Reading swaps in a minibinder against a ribbon-helix-helix protein

The target is a ribbon-helix-helix domain-containing protein from Ferrovibrio sp.

Target sequence: MITRNIRLSHGRTSVRLAPLEWQALALICRREGLDRHDFAARVLADPHRHERTLTSRLRSAILAYYMAASGIEGPN

Starting binder sequence: MKILSPEDIEILLNFMEMAVENYVNGDPDAEKELKMIFMILQKNLPGAKKIDFEDLKGLSNEEFREAAKEILKDYVEKLKERIKAQ

The two are predicted to dock like this:
């Protein structure tokens, strides 16, 4: 597990992810032309996410990215 | 449109392993994660076993781990077949 500090609008928070989770974030951000820390900050600050931990919020966002990339949408 | 590479699939297979352990350890977010992972992998791996998570929910932790091992084995094999066909 690797811990990094993420700057939010009202302070800093620590996020601990497996190396592979950090790799996925970096890959997605490189493809989308996004700053990895800004991407993570947006996910962590999203008021519509209800995952119980910050780590779970980031994993869910990574998986949502892969779902969208695979053409998997909500109900028809 | 982006197409998931073998690198993306390898990441997802490892996410599956982590989510399986989280599920058996009682992580309330793990079921949702596994459902998403199964959907992504089934879409991206031709011939992958179609899994309904509801069929797994009645299993003991050991039974769940064993079923997940067999599913993972199938997906790894289908990834190898996909790579070989390219």
């Amino acid at each position: 597990m690797i811990t990094r500090n993420i700057r939010l609008s009202h302070g800093r928070t620590s996020v601990r992810l497996a190396p592979l989770e950090w790799q996925a974030l970096a890959l997605i951000c490189r493809r989308e032309g996004l700053d990895r820390h800004d991407f993570a900050a947006r996910v962590l600050a999203d008021p519509h996410r209800h995952e119980r931990t910050l780590t779970s919020r980031l994993r869910s966002a990574i998986l949502a990215y892969y779902m969208a990339a695979s053409g998997i949408e909500g109900p028809n | 449109m982006k197409i998931l590479s073998p690198e993306d699939i390898e990441i997802l297979l490892n996410f599956m392993e982590m989510a399986v352990e989280n599920y058996v350890n009682g992580d309330p977010d793990a079921e949702k994660e596994l459902k998403m992972i199964f959907m992504i992998l089934q879409k991206n791996l031709p011939g992958a076993k179609k899994i309904d998570f509801e069929d797994l929910k009645g299993l003991s932790n050991e039974e769940f781990r064993e079923a997940a091992k067999e599913i993972l084995k199938d997906y790894v094999e289908k990834l190898k077949e996909r790579i070989k066909a390219q």

All structures here are computed, and every verdict on binding comes from a prediction about the interface rather than a measurement.

What do p.Glu7Met, p.Leu12Phe, p.Phe15Asn and p.Met36Trp do to the starting binder? The predicted effect is strongly negative, so the start remains the incumbent. In the binder's first helix, Phe15 lies against target Leu20, Glu21, Ile62 and Leu63. The small, polar Asn keeps only Leu20, adding a hydrogen bond to target Gln23, while Met7 loses the one Glu7 made there. Phe12 and the second helix's Trp36 add bulk, and the binder shifts. Lost hydrophobic cover and crowding may both contribute.

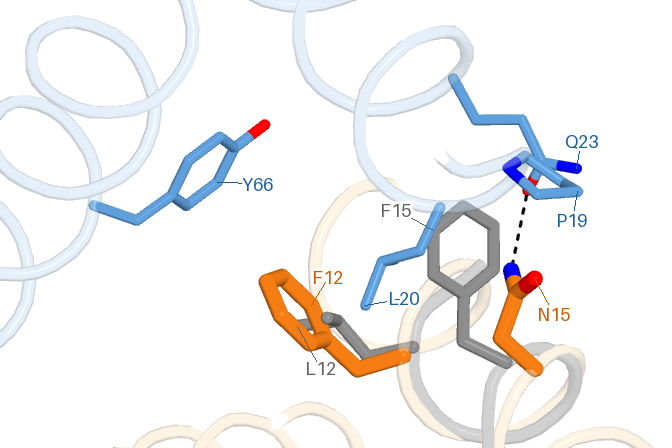
Swaps p.Phe15Asn and p.Leu12Phe near target Leu20, Gln23 and Tyr66, with the old binder overlaid on the new pose, old side chains gray, new ones orange and target residues blue. Throughout, dashed lines are the polar contacts of just the one model drawn; the text follows the consensus of the predictions, so the two can differ.

How does a mutant with p.Ser5Gly, p.Ile11Trp, p.Leu12Ile and p.Ile40Val fare? Predicted binding is reduced. Ile11, in the first helix, rests on target Leu20 and Ala24; Trp also reaches Glu21, Ile62 and Tyr66 and hydrogen-bonds to the Leu20 backbone. Ile12 keeps target Tyr66, but the shorter Val40 lets go of target Leu63, and Gly5 gives up a faint touch on target Arg31. A wider footprint does not guarantee a better fit.

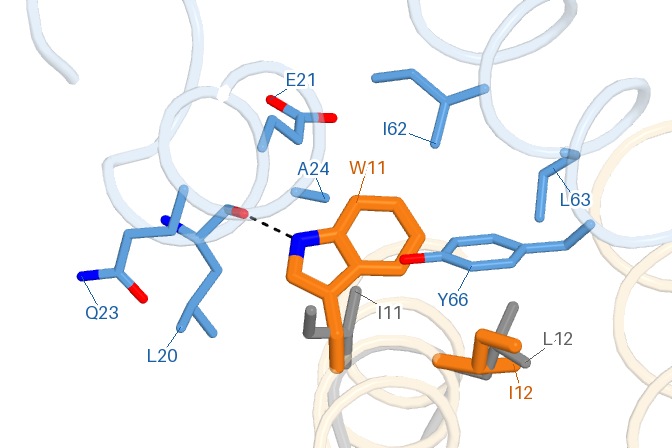
Swaps p.Ile11Trp and p.Leu12Ile beside target Leu20, Ala24, Ile62 and Tyr66.

What follows from pairing p.Asp8Met with p.Met36Gly? The pair is predicted to diminish binding sharply. Asp8, in the first helix, forms a salt bridge with target Arg31 and a hydrogen bond to target Tyr66; Met stays beside both but makes neither bond. Gly36 has no side chain to cover target Leu63 and Met67, and glycine tends to loosen helices. Either loss could explain the result.

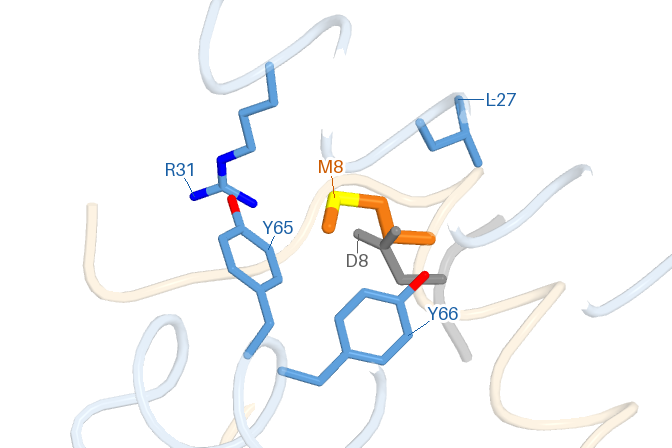
Swap p.Asp8Met among target Leu27, Arg31 and Tyr66.

What happens with p.Leu12Arg and p.Asn14Met? They are predicted to be very harmful. In the incumbent, Leu12 leans on target Tyr66 and Asn14 on target Leu20. The mutant cannot be placed reliably, so its contacts are unknown. Putting a charge in place of an interface leucine is a plausible cause.

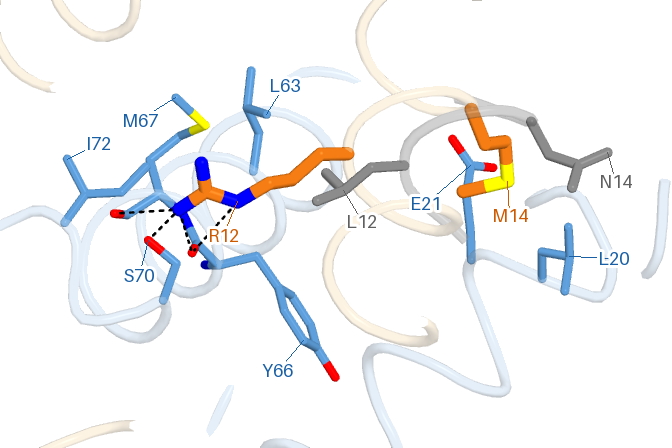
Swaps p.Leu12Arg and p.Asn14Met, with target Leu20, Leu63 and Tyr66.

Where do p.Leu4Glu, p.Ile11Phe, p.Phe15Tyr and p.Lys43Val leave the design? Their predicted effect is negative. Glu4, in the opening loop, drops the contact Leu4 had with target Tyr66, while Val43 retains target Ile72. Phe11 spreads onto target Ile62, as Tyr15 gains a hydrogen bond to target Glu21 but leaves Leu20 and Ile62. The two rings may be competing for space.

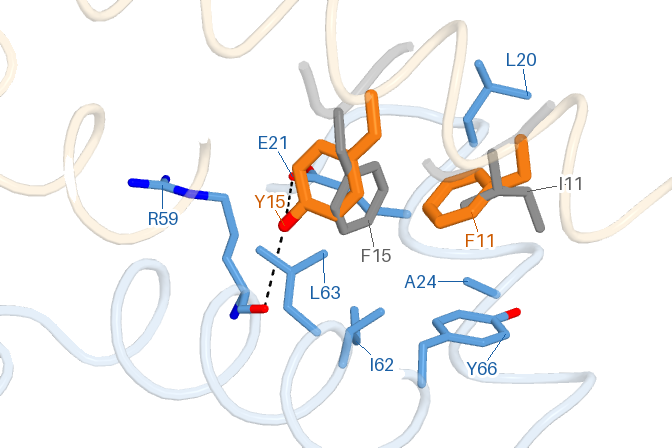
Swaps p.Ile11Phe and p.Phe15Tyr near target Leu20, Glu21 and Ile62.

What is the outcome of p.Leu12Tyr, p.Met18Glu, p.Met36Tyr and p.Asn44Gln together? Predicted binding is greatly reduced, and no dependable pose emerges. Rigid rings replace the side chains that met target Tyr66, Leu63 and Met67. Glu18 puts an acid where Met18 touched the acidic target Glu21, and Gln44 lengthens a hydrogen-bond partner of target Ser70. Crowding and repulsion are possible, but neither can be confirmed.

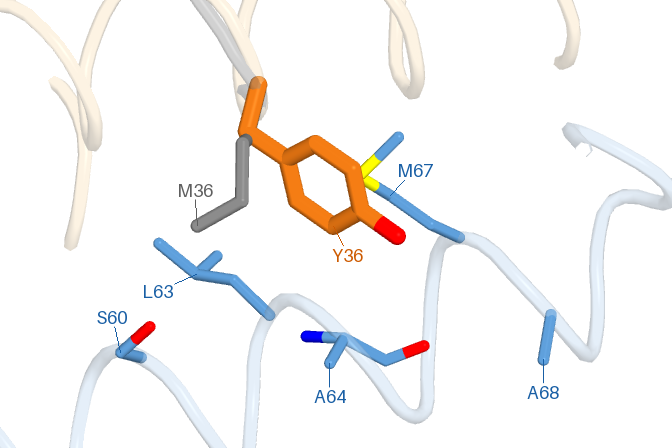
Swap p.Met36Tyr near target Leu63, Ala64 and Met67, with the mutant overlaid on the earlier pose.

How do p.Glu7Arg, p.Ile11Tyr, p.Phe15Leu and p.Asp29Thr compare with the incumbent? They are predicted to diminish binding. Arg7 loses the hydrogen bond to target Gln23. Tyr11 extends to target Ile62, while Leu15 retreats to target Arg59 and Leu63. At the start of the second helix, Asp29 hydrogen-bonds to target Ser56 and the Arg52 backbone, whereas Thr makes no lasting contact. Losing that polar anchor may be part of the cost.

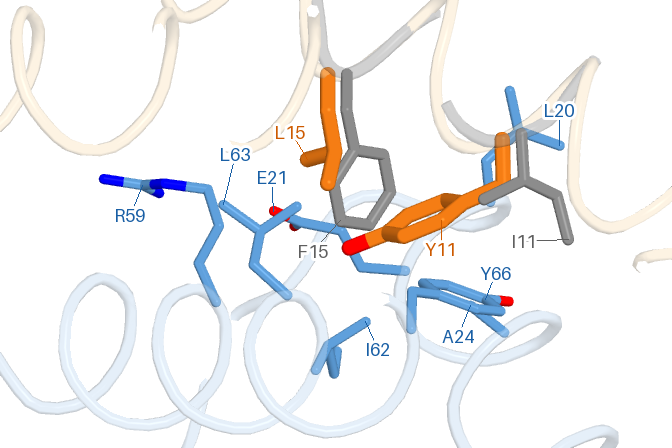
Swaps p.Ile11Tyr and p.Phe15Leu near target Leu20, Ile62 and Leu63.

What do p.Asn14Gly and p.Asn61Asp bring? Predicted binding is improved, and this mutant becomes the incumbent. Gly14 only grazes target Leu20, which Asn14 pressed against, but binder Met18 now reaches Leu20 and Phe15 gains target Ala24. Removing the side chain may let these hydrophobic neighbors settle closer. Position 61, in the third helix, has no lasting target contact either way, though an indirect contribution cannot be excluded.

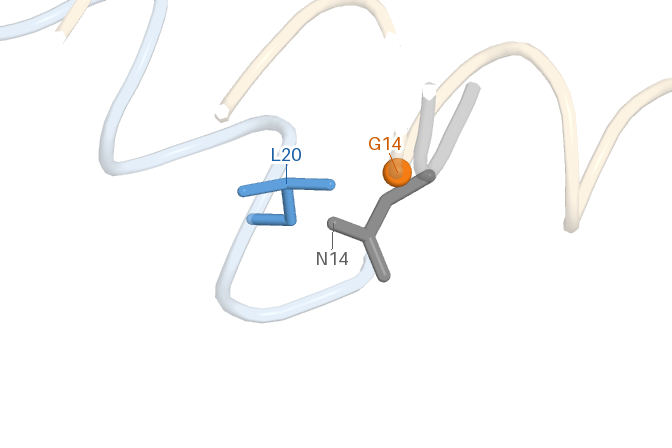
Swap p.Asn14Gly beside target Leu20.

What is the effect of adding p.Lys2Ser, p.Lys32Glu, p.Glu33Asp and p.Val76Lys? The set is predicted to boost binding, and all four swaps pass into the new incumbent. In the second helix, Lys32 paired with target Glu51; Glu32 pairs with target Arg52 instead. Asp33 keeps the salt bridge to target Arg59 and adds Arg52, which binder Asp29 now also bridges, although binder Asp27 loses Arg59. Ser2 merely skims the target and position 76 stays clear of it. The cluster of acids around Arg52 is the likeliest explanation.

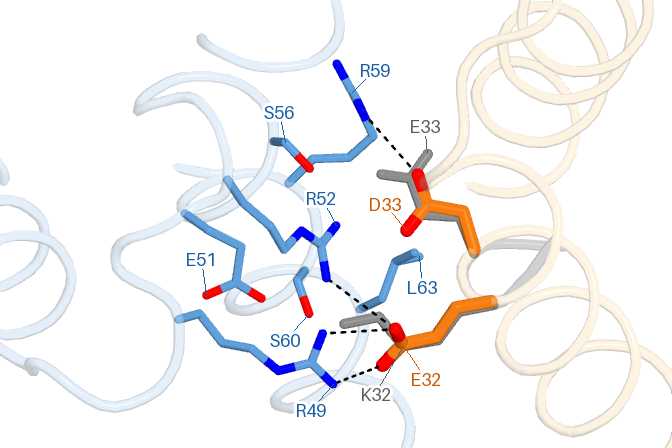
Swaps p.Glu33Asp and p.Lys32Glu facing target Glu51, Arg52 and Arg59.

How does the incumbent respond to p.Ile11Val and p.Phe15Tyr? The predicted effect is heavily negative. Val is shorter than Ile and Tyr adds a hydroxyl to Phe, yet these modest changes take both positions off target Leu20. Tyr15 also leaves target Ala24, and binder Asp33 loses its bridge to target Arg59. Poorer cover of the hydrophobic patch probably matters here.

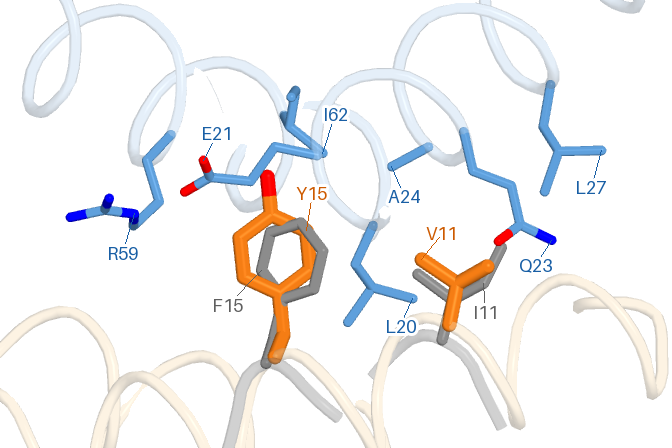
Swaps p.Phe15Tyr and p.Ile11Val around target Leu20, Ala24 and Ile62.

What comes of p.Phe15Glu with p.Met39Phe? This mutant's predicted binding is reduced. Glu15 abandons the hydrophobic contacts of Phe and sits close to target Glu21, a like charge, while binder Ile11 and Met18 slip off target Leu20. Phe39, in the second helix, meets target Met67 and Ile72 just as Met did, so suspicion falls mainly on the acid.

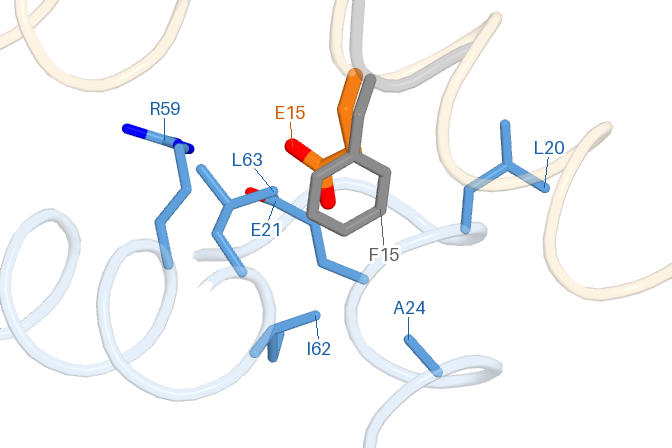
Swap p.Phe15Glu near target Leu20, Glu21 and Leu63.

What about p.Lys43Tyr and p.Asn44Leu, late in the second helix? Predicted binding is essentially unchanged, and the incumbent stays. Lys43 touches target Ile72; Tyr adds Ser70 and a hydrogen bond to the Gly71 backbone. Leu44 still meets target Ser70 but cannot hydrogen-bond to it as Asn did. Either the gain and loss cancel or this edge matters little.

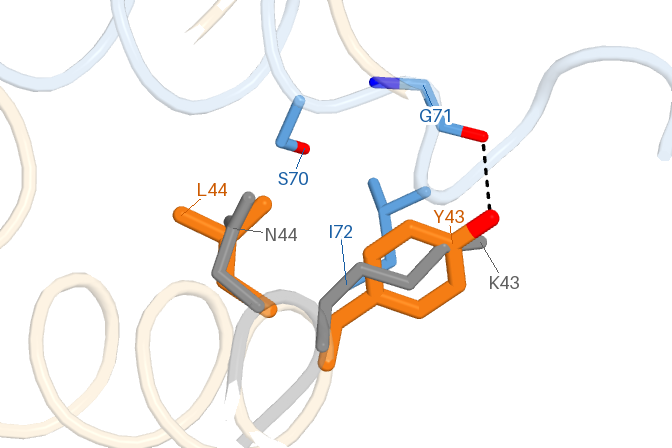
Swaps p.Lys43Tyr and p.Asn44Leu beside target Ser70, Gly71 and Ile72.

How do p.Ser2Gln, p.Glu7Lys, p.Ile37Leu and p.Lys43Arg play out? They are predicted to be harmless, with no gain to carry forward. Gln2 remains marginal, Lys7 leaves target Leu27, and Leu37 keeps target Leu63 as Ile did. Arg43 adds hydrogen bonds to the backbone of target Ser70 and Gly71, but bonds at an exposed rim compete with water and may be worth little.

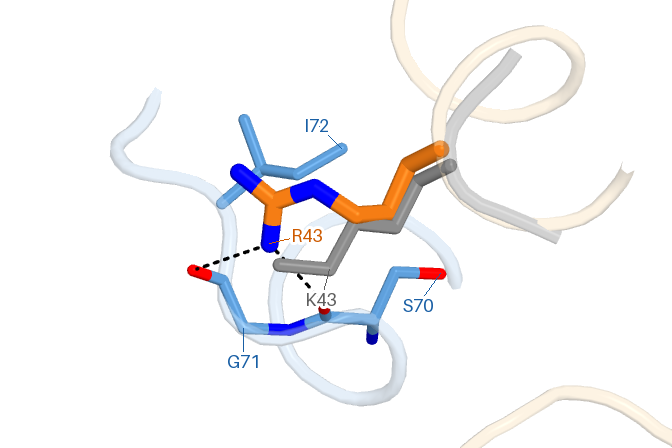
Swap p.Lys43Arg beside target Ser70, Gly71 and Ile72.

What does the combination of p.Ile11Tyr and p.Asp29Tyr do? It is predicted to be harmful. Tyr11 keeps the contacts of Ile and adds target Leu27. Tyr29 still lies against target Arg52, but without the salt bridge or the hydrogen bond to target Ser56. Binder Asp33 also loses its bridge to target Arg59, suggesting that extra bulk does not repay a weakened charge network.

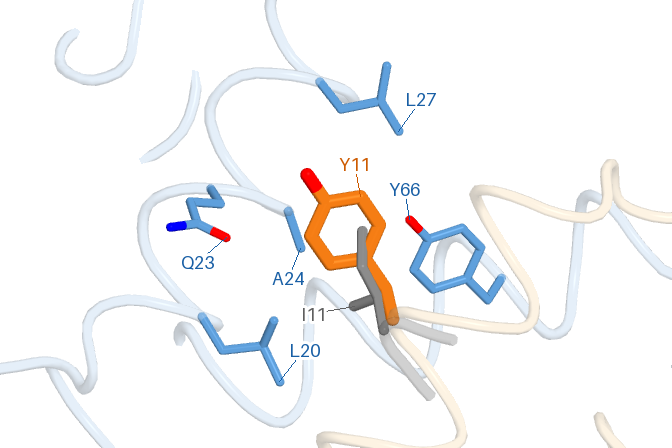
Swap p.Ile11Tyr near target Leu20, Ala24 and Leu27.

Where does a mutant carrying p.Ile11Val and p.Asp33Ile stand? Predicted binding falls steeply. Val11 keeps target Leu20, Gln23 and Ala24 this time. Ile33 holds on to target Leu63 but cannot pair with Arg52 or Arg59, and binder Asp29 loses Arg52 too. The broken salt bridges look responsible, although Val11 appears in both this and an earlier heavy loss and may share the blame.

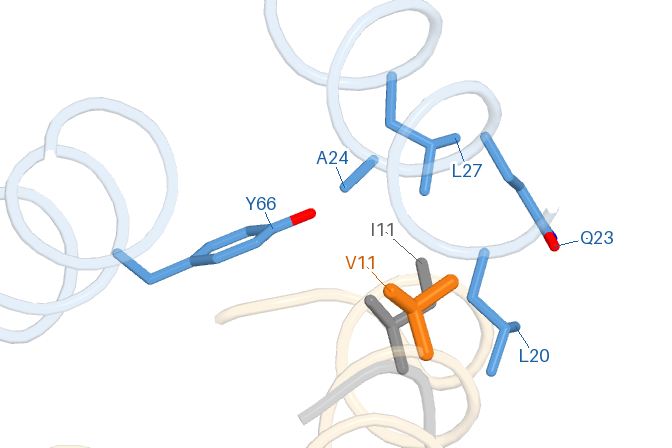
Swap p.Ile11Val near target Leu20, Gln23 and Ala24.

What results from p.Met39Ala and p.Lys84Ala? The predicted effect is neutral, so neither is kept. Met39 covers target Met67 and Ile72, whereas Ala just brushes Ile72. Position 84, in the third helix, is away from the interface. The packing at position 39 seems dispensable.

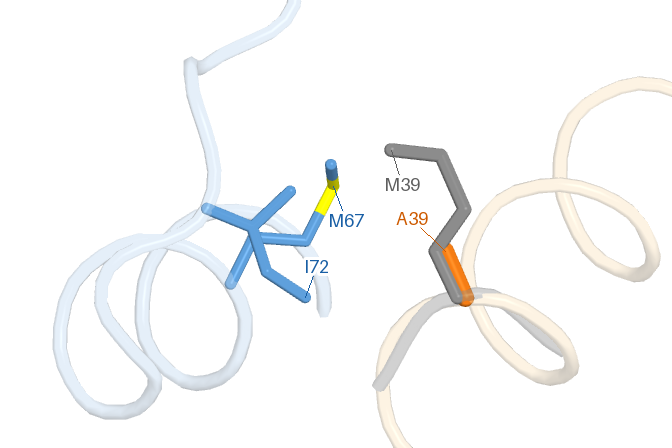
Swap p.Met39Ala beside target Met67 and Ile72.

What happens when p.Phe15Ile accompanies p.Lys43Arg? Predicted binding is about the same, and the incumbent holds. Ile15 retains only target Leu20 from the broad footprint of Phe, binder Asp33 loses target Arg59, and Arg43 again bonds to the backbone of target Ser70 and Gly71. The contacts do not explain why so little changes, but an aromatic ring is evidently not obligatory at position 15.

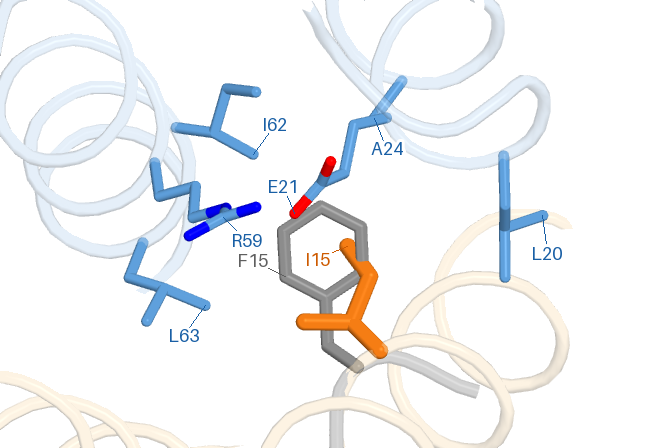
Swap p.Phe15Ile near target Leu20, Ile62 and Leu63.

How do p.Asp8Arg, p.Phe15Tyr, p.Asn22Gly and p.Ile37Phe fare? They are predicted to be severely harmful, leaving no trustworthy pose. Arg8 puts a positive charge where Asp paired with target Arg31. Tyr15 and Phe37 enlarge side chains that met target Leu63, and Gly22 removes one that only grazed target Arg59. Repulsion and crowding are reasonable guesses.

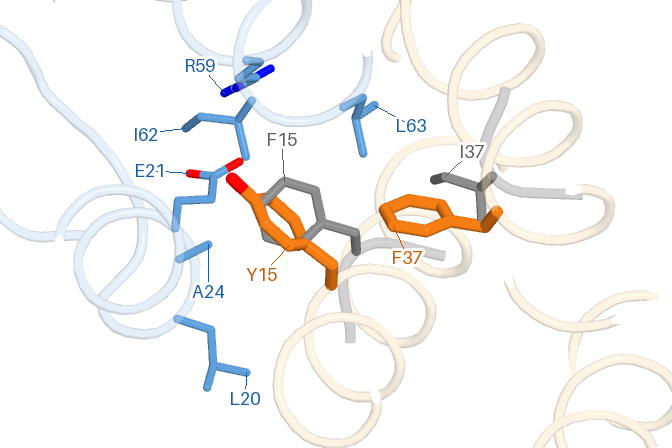
Swaps p.Phe15Tyr and p.Ile37Phe, with target Leu20, Arg59 and Leu63.

The best design overall carries p.Lys2Ser, p.Asn14Gly, p.Lys32Glu, p.Glu33Asp, p.Asn61Asp and p.Val76Lys. Its predicted binding is greatly improved over the start, and its interface is modelled with confidence.

Final binder sequence: MSILSPEDIEILLGFMEMAVENYVNGDPDAEEDLKMIFMILQKNLPGAKKIDFEDLKGLSDEEFREAAKEILKDYKEKLKERIKAQ

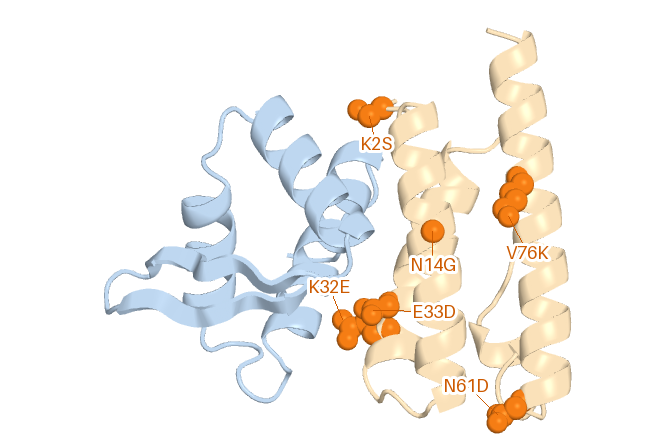
The final complex, with the target pale blue, the binder pale orange and side chains that differ from the start as orange spheres.

For this target, the predictions favor a hydrophobic center flanked by acids. Binder Ile11, Leu12, Phe15, Met36, Ile37 and Ile40 cover target Leu20, Ala24, Ile62, Leu63, Tyr66 and Met67, and Gly14 may give them room. On one flank, binder Asp8 meets target Arg31 and Tyr66. On the other, binder Asp29, Glu32 and Asp33 gather around target Arg52, with Asp33 also reaching Arg59. Binder positions 39, 43 and 44 appear forgiving.

The predictions disfavor removing the acids at binder positions 8, 29 and 33, resizing Ile11, replacing Leu12 or Met36, and putting Asn, Glu or Tyr at position 15, where Ile is tolerated. Because every swap comes with others, these preferences are inferred from patterns across mutants.